# Nanobody side chains at the surface of a 2Fe-2S ferredoxin

The target is a 2Fe-2S ferredoxin from Alphaproteobacteria.

Target sequence: MVLVSYVADNGTVHEVAASVGISLMEAAAMNDVPGIEGDCGGFCACGTCHCYVDESDAAILPDMHELERATLDFAYDVTERSRLACQIPITEQMDGIRVRLPARQY

Starting nanobody binder, numbered sequentially rather than by an antibody scheme: QVQLQESGGGLVQAGGSLRLSCAASERNFSIQVSGWFRQGPGKEREFAAAISWSGVFTYYADSVKGRFTISRDNDKNTVYLQMNSLKPDDTAVYYCAAAEIYPLAAEFFEELADYWGQGTQVTVSS

Predicted complex (target, then binder):
């Protein structure tokens, strides 16, 4: 189990204890974290699992697949810190990771 | 290495139901998505349904929404496809598939799938 903190745009922090191996998206959904919606209905194709990960944690993330990069082009408020949460399986190294959520997903 | 084995196919009359099972030979914690594809006579293989490892997210092709239900039992390493209100157009070989990378669209699931079953025939008679 690792601790993940989802930080909403308004500053509210949602702490989740998550199993290693599930994605950041699945951990948030299982714990009813607001701001990660499953509403587009299809494999996060519309970028609705968009989140930001600080540069200090970049080295422990998997490399961004070309399809993730292309999907992020359509996401709201993309920055250099943007990732899709469904593309990040949780690892032991991520204990204490903080993940920021955009103001909206569409 | 994980091997997938489908079962539950067969002949059924239109309007009937079948439940397909896809048993994995062992637990693989790296699998992010499991699902079903089907290939009807003279057609390209198409996505039917998928389920995330936790079961929280399910996805369906429009052609099967409301009639098919995907589920999983991680204690048994098995994914199920409950097929109700079957139509002759549902006649196909149904393939189980699983991917270690979460697909961003149904069309990419087929390319990303790391594991495939051999398929089970479903025939729906009128």
């Amino acid at each position: 189990m690792v601790l993940v903190s989802y930080v909403a745009d308004n500053g509210t922090v949602h702490e989740v204890a998550a199993s290693v191996g599930i994605s950041l998206m699945e951990a948030a959904a299982m714990n009813d974290v607001p701001g990660i919606e499953g509403d587009c209905g299809g494999f996060c194709a519309c970028g609705t699992c968009h989140c930001y990960v600080d540069e200090s944690d970049a080295a422990i993330l998997p490399d961004m697949h070309e399809l993730e990069r292309a999907t992020l082009d359509f996401a709201y408020d993309v920055t250099e810190r943007s990732r899709l949460a469904c593309q990040i399986p949780i690892t032991e190294q991520m204990d204490g990771i903080r993940v920021r959520l955009p103001a909206r997903q569409y | 290495q994980v091997q997938l084995q489908e079962s539950g196919g067969g002949l059924v009359q239109a309007g009937g139901s079948l439940r397909l099972s896809c048993a994995a030979s062992e637990r693989n914690f790296s699998i992010q998505v499991s699902g079903w594809f089907r290939q009807g006579p003279g057609k390209e293989r198409e996505f039917a349904a998928a389920i995330s490892w936790s079961g929280v997210f399910t996805y369906y092709a429009d052609s099967v929404k409301g009639r098919f239900t995907i589920s999983r039992d991680n204690d048994k390493n098995t994914v199920y496809l409950q097929m109700n209100s079957l139509k002759p157009d549902d006649t196909a070989v149904y393939y189980c598939a699983a991917a270690e990378i979460y697909p961003l669209a149904a069309e990419f699931f087929e390319e990303l799938a790391d594991y495939w079953g051999q398929g089970t025939q479903v025939t729906v008679s009128s």

All structures and outcomes below come from a structural model, so they are plausible predictions that no measurement has verified.

## CDR2 and its neighbouring loops

Q: The first candidate is p.Gln32Met + p.Phe57Tyr + p.Tyr59Asn. Binder Gln32 hydrogen-bonds to the target's Gly21 backbone and touches Pro89. Binder Phe57 covers target Met25, Glu26, Ala29 and Gly38, while binder Tyr59 lies against target Gly42 and Phe43. A colleague expects weaker binding than with the starting design. Do you agree?

A: Yes, predicted binding is much weaker, and the starting sequence remains the working design. The model finds no reliable placement. Methionine cannot reproduce the glutamine hydrogen bond and asparagine offers little packing surface, but the changes cannot be judged separately.

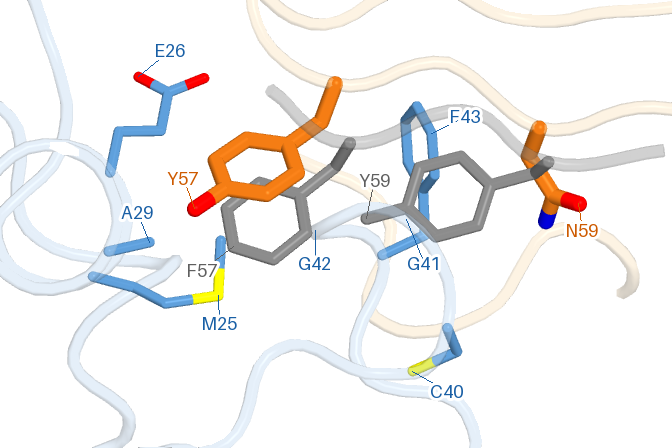
Binder p.Phe57Tyr + p.Tyr59Asn near target Met25, Glu26 and Phe43, with old side chains gray, new ones orange and target residues blue. These views use one predicted model apiece and draw its polar contacts as dashes; the description keeps to bonds found in a majority of the models.

Q: Evaluate p.Ser54Arg + p.Tyr59Arg + p.Tyr102Arg. Binder Ser54 hydrogen-bonds to target Glu26 through both backbone and side chain, and touches Met30. Binder Tyr59 meets target Gly42 and Phe43. Binder Tyr102 rests against target Met25, Phe43 and Cys86, and its backbone bonds to Gln87.

A: Predicted affinity falls sharply, so the candidate is dropped. Its position is uncertain. Long, charged arginines probably make poor substitutes for a compact hydroxyl and for rings on largely nonpolar surface.

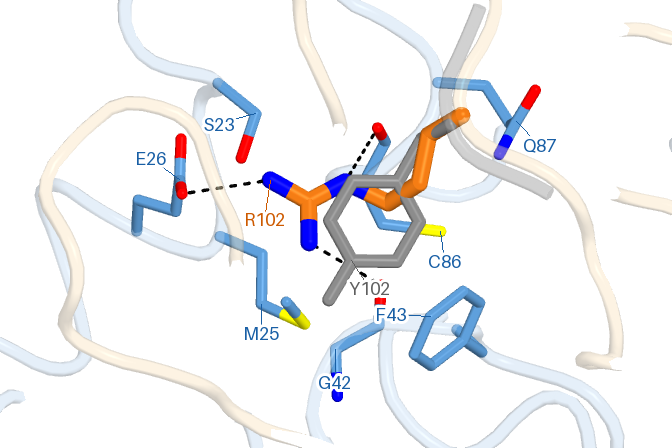
Binder p.Tyr102Arg beside target Met25, Phe43, Cys86 and Gln87.

Q: Binder Trp53 touches target Ile22, binder Phe57 covers the patch around target Met25, and binder Phe108 meets target Leu67. Might p.Trp53Tyr + p.Phe57Ala + p.Phe108Trp make a weaker binder?

A: Yes, a weaker one is predicted, and the working design stays. No dependable arrangement emerges. Losing the broad ring at binder position 57 is one possible cause.

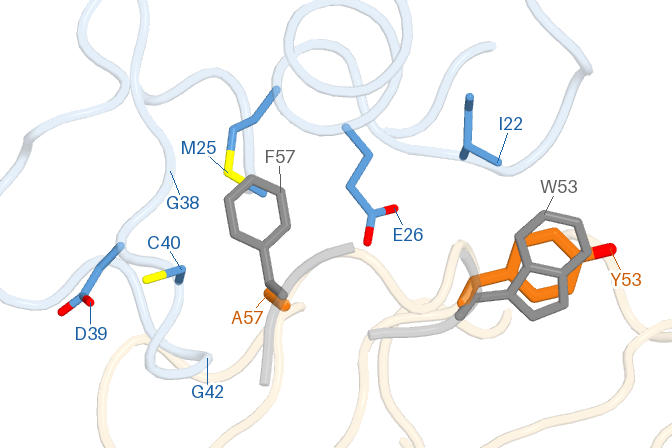
Binder p.Phe57Ala + p.Trp53Tyr near target Ile22, Met25, Glu26 and Gly38.

## Around target Phe43 and Leu67

Q: Binder Val33 only grazes target Phe43, and binder Phe108 leans on target Leu67. What would you anticipate from p.Val33Leu + p.Phe108Tyr?

A: Essentially no change in predicted binding, and neither change is kept. Binder Leu33 reaches target Phe43, and binder Tyr108 retains target Leu67. Binder Ser52 fits closer to target Glu26, but binder Ala50 and Pro103 lose their packing against target Phe43. The gains and losses may simply cancel.

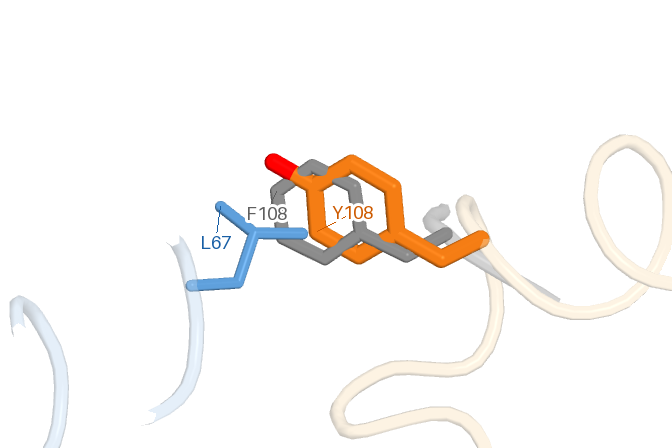
Binder p.Phe108Tyr beside target Leu67.

Q: Binder Tyr102 spans target Met25, Phe43 and Cys86, whereas binder Phe109 merely brushes target Phe43. Following p.Tyr102Asn + p.Phe109Asp, how does the candidate compare with the working design?

A: It is predicted to bind far worse and is discarded. The model cannot place it with confidence. Both changes replace rings with small polar groups, which probably suit this hydrophobic patch poorly.

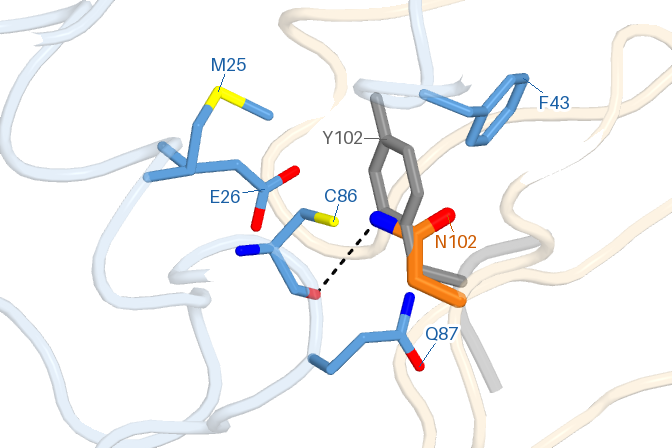
Binder p.Tyr102Asn near target Met25, Phe43 and Cys86.

Q: Binder Ala50 touches target Phe43, while binder Ser52 and Ser54 hydrogen-bond to target Glu26. Is my colleague right to expect poorer binding from p.Ala50Glu + p.Ser52His + p.Ser54Tyr?

A: Yes, far poorer in the prediction, so nothing is carried forward. No clear binding geometry appears. Bulky rings may disrupt the serines' hold on target Glu26, and a carboxylate is an unlikely partner for target Phe43.

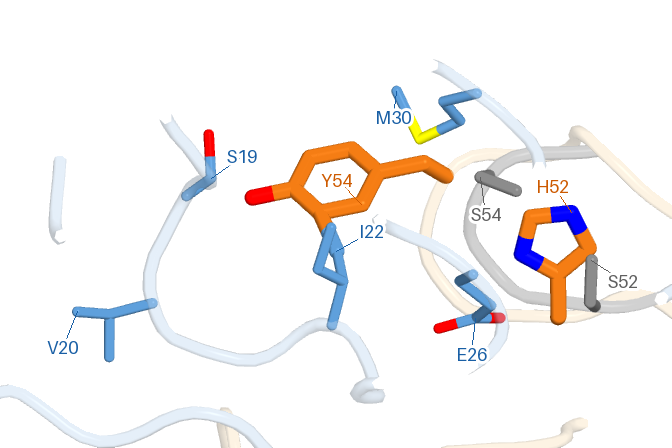
Binder p.Ser54Tyr + p.Ser52His near target Ile22, Glu26 and Met30.

Q: Assess p.Pro103Gly + p.Phe108Tyr. Binder Pro103 sits against target Phe43, and binder Phe108 against target Leu67.

A: Computed affinity drops steeply, and the working design stands. The complex has no well-defined arrangement. Because p.Phe108Tyr was tolerated alongside p.Val33Leu, suspicion falls on the glycine, which removes a packing surface and may loosen CDR3.

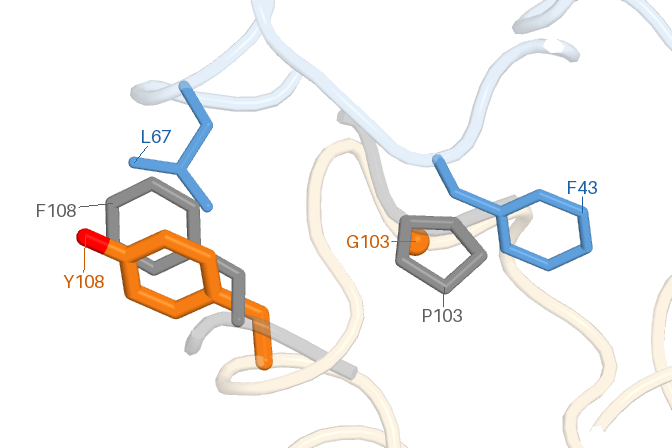
Binder p.Phe108Tyr + p.Pro103Gly with target Phe43 and Leu67.

## CDR2 and CDR3 across the site

Q: Binder Trp53 touches target Ile22, and binder Leu104 lies among target Leu67, Glu68, Leu84 and Gln87. I wonder whether p.Trp53Arg + p.Leu104Pro weakens binding?

A: No, predicted binding is much stronger, and this becomes the working design. Binder Arg53 lies along target Gly21 and Ile22. Binder Pro104 touches target Leu67 and Thr71, and its backbone hydrogen-bonds to the backbones of target Cys44 and Ala45. Binder Ser52 and Val56 also gain packing against target Glu26, with Val56 reaching target Ala29. Proline may hold CDR3 in a shape suited to backbone pairing, although its share cannot be separated from arginine's.

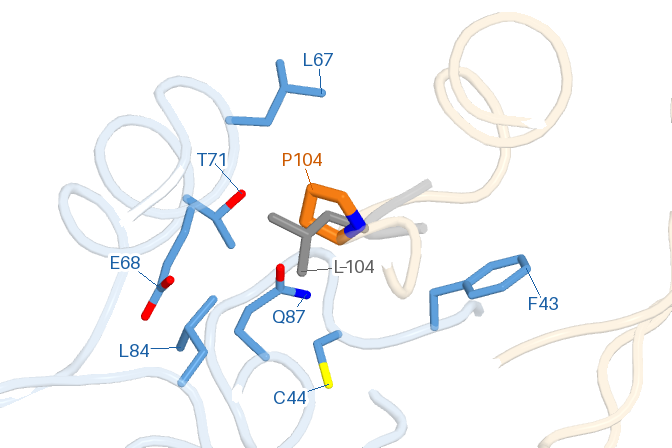
Binder p.Leu104Pro near target Cys44, Leu67, Thr71 and Gln87.

Q: Binder Gly55 skims target Glu26, and binder Tyr102 and Pro103 both meet target Phe43. What would you expect from p.Gly55Ala + p.Tyr102Ser + p.Pro103Phe?

A: A large predicted decline, so these changes are left behind. Binder Ser102 keeps the backbone bond to target Gln87 but loses the ring's packing. Binder Ala55 and Phe103 make only glancing contacts, and binder Ala106 loses target Phe43. The backbone bond apparently cannot make up for the missing nonpolar fit.

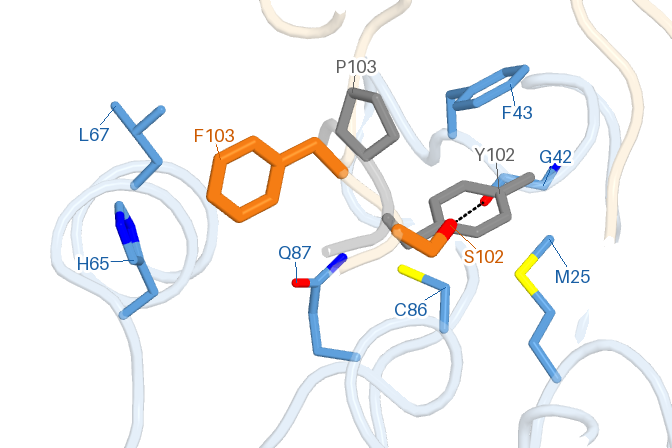
Binder p.Tyr102Ser + p.Pro103Phe near target Met25, Phe43, Cys86 and Gln87.

Q: Binder Ser52 hydrogen-bonds to target Glu26, binder Gly55 grazes it, and binder Tyr102 spans target Met25, Phe43 and Cys86. How does p.Ser52Thr + p.Gly55Leu + p.Tyr102His compare with the working design?

A: Modelled binding is far worse, and the candidate is rejected. Binder Thr52 keeps its hydrogen bond but not its packing, and Leu55 adds little. Binder His102 retains target Met25, Cys86 and Gln87 but misses Phe43. Binder Val56 loses target Glu26 and Ala29, and binder Pro104 loses its bond to target Cys44. Both loops appear to seat less well.

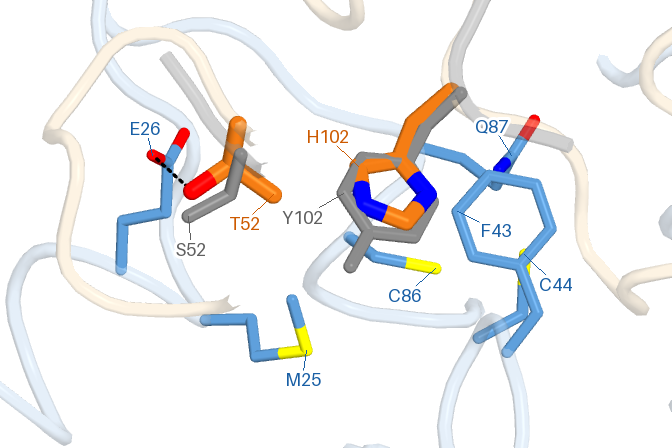
Binder p.Tyr102His + p.Ser52Thr near target Met25, Glu26, Phe43 and Cys86.

Q: Binder Arg53 lies along target Gly21 and Ile22, binder Phe57 covers the patch around target Met25, and binder Phe108 meets target Leu67. My colleague thinks p.Arg53Lys + p.Phe57Trp + p.Phe108Leu binds less well. Is that so?

A: Yes, the predicted loss is large, and the working design is retained. No trustworthy placement results. Each change preserves charge or hydrophobicity, which suggests that shape matters too.

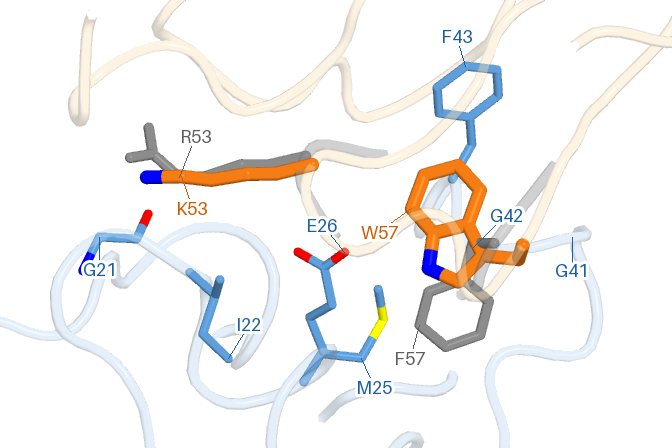
Binder p.Phe57Trp + p.Arg53Lys near target Gly21, Ile22, Met25 and Glu26.

## The region of target His65 and Gln87

Q: Evaluate p.Asn28Ser + p.Ile101Arg + p.Ala106Val. Binder Asn28 has no steady target contact, binder Ile101 brushes target His65 and Gln87, and binder Ala106 touches target Phe43.

A: Predicted affinity increases, and all three changes enter the working design. Binder Arg101 lies against target His65 and hydrogen-bonds to Gln87. Binder Val106 keeps target Phe43, while binder Ser28 makes no steady contact. Binder Phe57 gains target Gly41 and Gly42, binder Tyr59 trades target Gly42 for Cys40, and binder Ala105 loses its packing against target Ala45. Arginine's reach and polar tip plausibly help, though it is not tested alone.

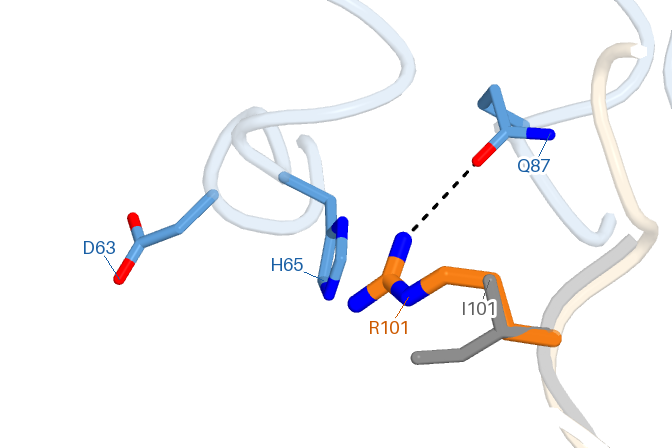
Binder p.Ile101Arg beside target Asp63, His65 and Gln87.

Q: Besides its earlier contacts, binder Tyr102 now hydrogen-bonds to the target's Gly42 backbone. Binder Leu112 touches target Leu67. Could p.Tyr102Gly + p.Leu112Tyr give a weaker binder?

A: Yes, a much weaker one is predicted, and it is set aside. The model settles on no placement. Glycine removes both ring and hydroxyl, a likely cost given the other candidates lacking binder Tyr102.

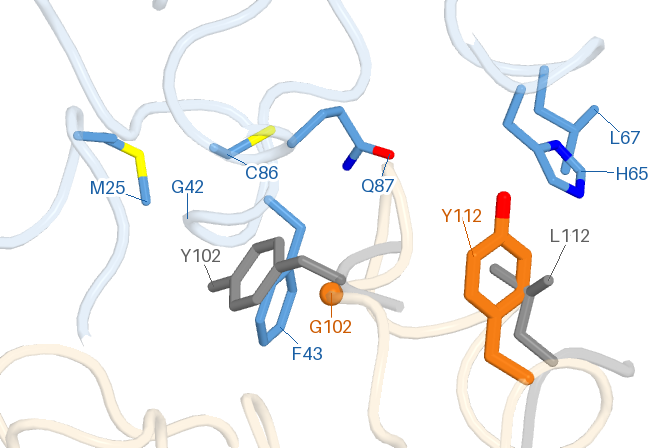
Binder p.Tyr102Gly + p.Leu112Tyr near target Gly42, Phe43, Leu67 and Cys86.

Q: Binder Ala50 grazes target Phe43, and binder Phe57 reaches from target Met25 to Gly42. Binder Arg101 engages target His65 and Gln87. What do you anticipate from p.Ala50Gly + p.Phe57Tyr + p.Arg101Ser?

A: A steep decline in computed binding, leaving the working design unchanged. Binder Gly50 and Ser101 have no steady target contact, and binder Tyr57 loses target Gly38 and Gly42. The bonds from binder Tyr102 to target Gly42 and from binder Pro104 to target Cys44 also disappear. Serine is probably too short to stand in for arginine, but the losses span both loops.

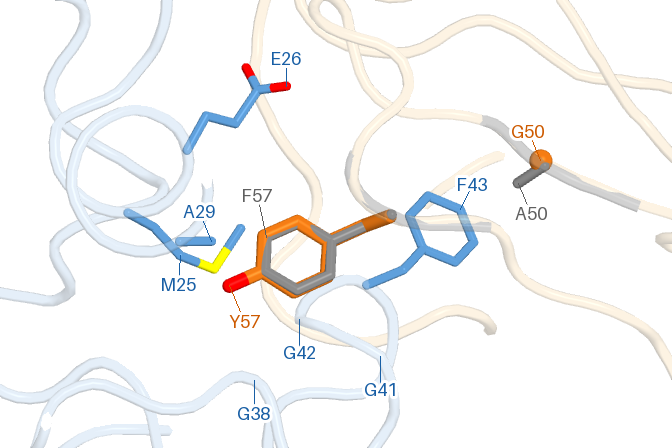
Binder p.Phe57Tyr + p.Ala50Gly near target Met25, Gly38, Gly42 and Phe43.

## Target Glu26 and His65

Q: Binder Ser54 bonds to target Glu26, binder Arg101 engages target His65 and Gln87, and binder Ala105 skims target Phe43 and Ala45. After p.Ser54Glu + p.Arg101Lys + p.Ala105Phe, how does binding compare?

A: It is predicted to be worse, so the working design stays. Binder Glu54 touches target Ile22, Glu26 and Met30, but only its backbone still bonds to Glu26. Binder Lys101 keeps target His65 without bonding to Gln87, and binder Phe105 reaches target Thr71 and Phe74. Binder Gly55 and Val56 gain backbone bonds to target Glu26, while binder Gln32, Ser52 and Phe57 lose some packing. Lost side-chain bonds and neighbouring negative charges may outweigh the gains.

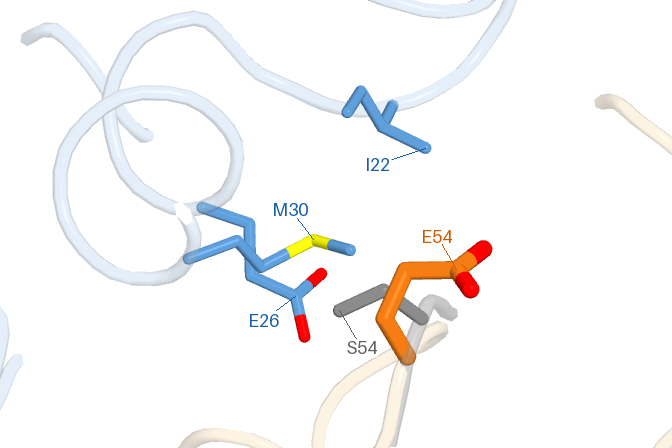
Binder p.Ser54Glu beside target Ile22, Glu26 and Met30.

Q: Binder Ser54 and Arg101 hydrogen-bond to target Glu26 and Gln87, respectively. Would you agree with a colleague that p.Ser54Leu + p.Arg101His binds more poorly?

A: Yes, far more poorly according to the model, and it is not adopted. Its placement is unresolved. Leucine lacks serine's hydroxyl and histidine lacks arginine's reach, so either could contribute.

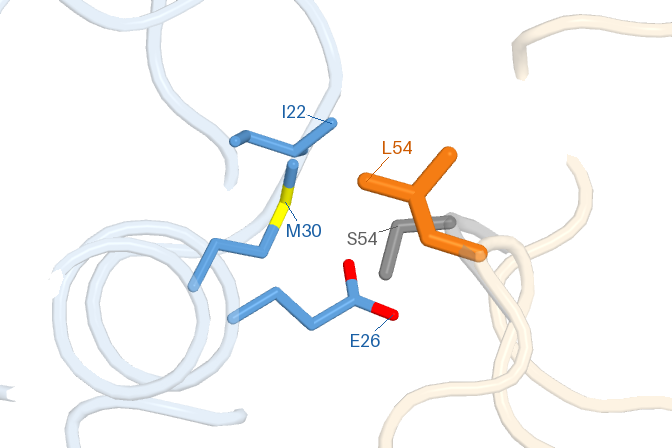
Binder p.Ser54Leu beside target Ile22, Glu26 and Met30.

## The whole interface

The best design carries p.Asn28Ser + p.Trp53Arg + p.Ile101Arg + p.Leu104Pro + p.Ala106Val. It is predicted to bind far better than the starting design, with moderate confidence in the modelled interface.

Final sequence: QVQLQESGGGLVQAGGSLRLSCAASERSFSIQVSGWFRQGPGKEREFAAAISRSGVFTYYADSVKGRFTISRDNDKNTVYLQMNSLKPDDTAVYYCAAAERYPPAVEFFEELADYWGQGTQVTVSS

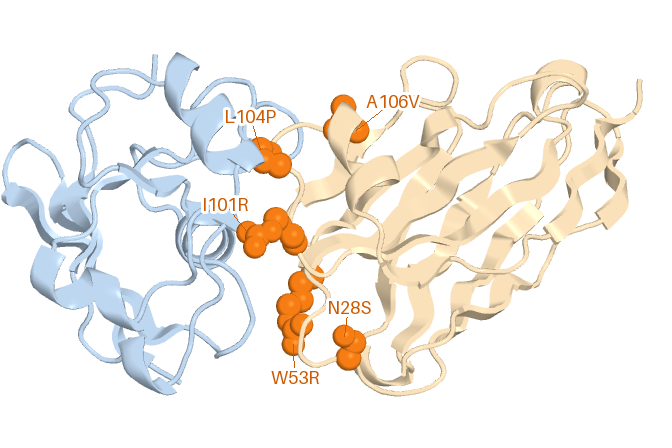
The final complex, with the target pale blue, the binder pale orange and side chains that differ from the start as orange spheres.

Every candidate combines changes, so preferences at single positions are inferences. Around target Glu26, the predictions favor small hydrogen-bonding serines at binder positions 52 and 54, with Val56 and Phe57 covering the adjacent helix. Binder Arg53 and Gln32 meet the target loop around Gly21.

Around target Phe43, they favor aromatic Tyr59 and Tyr102 in the binder, supported by compact, nonpolar Pro103 and Val106. Binder Pro104 pairs with the backbone of target Cys44 and Ala45, and joins binder Phe108 and Leu112 against target Leu67. Near target His65 and Gln87, a long hydrogen-bond donor, binder Arg101, is preferred.

The predictions argue against enlarging the binder's serines at 52 and 54, replacing its rings at 57, 59 or 102, giving up Pro103, or shortening Arg101.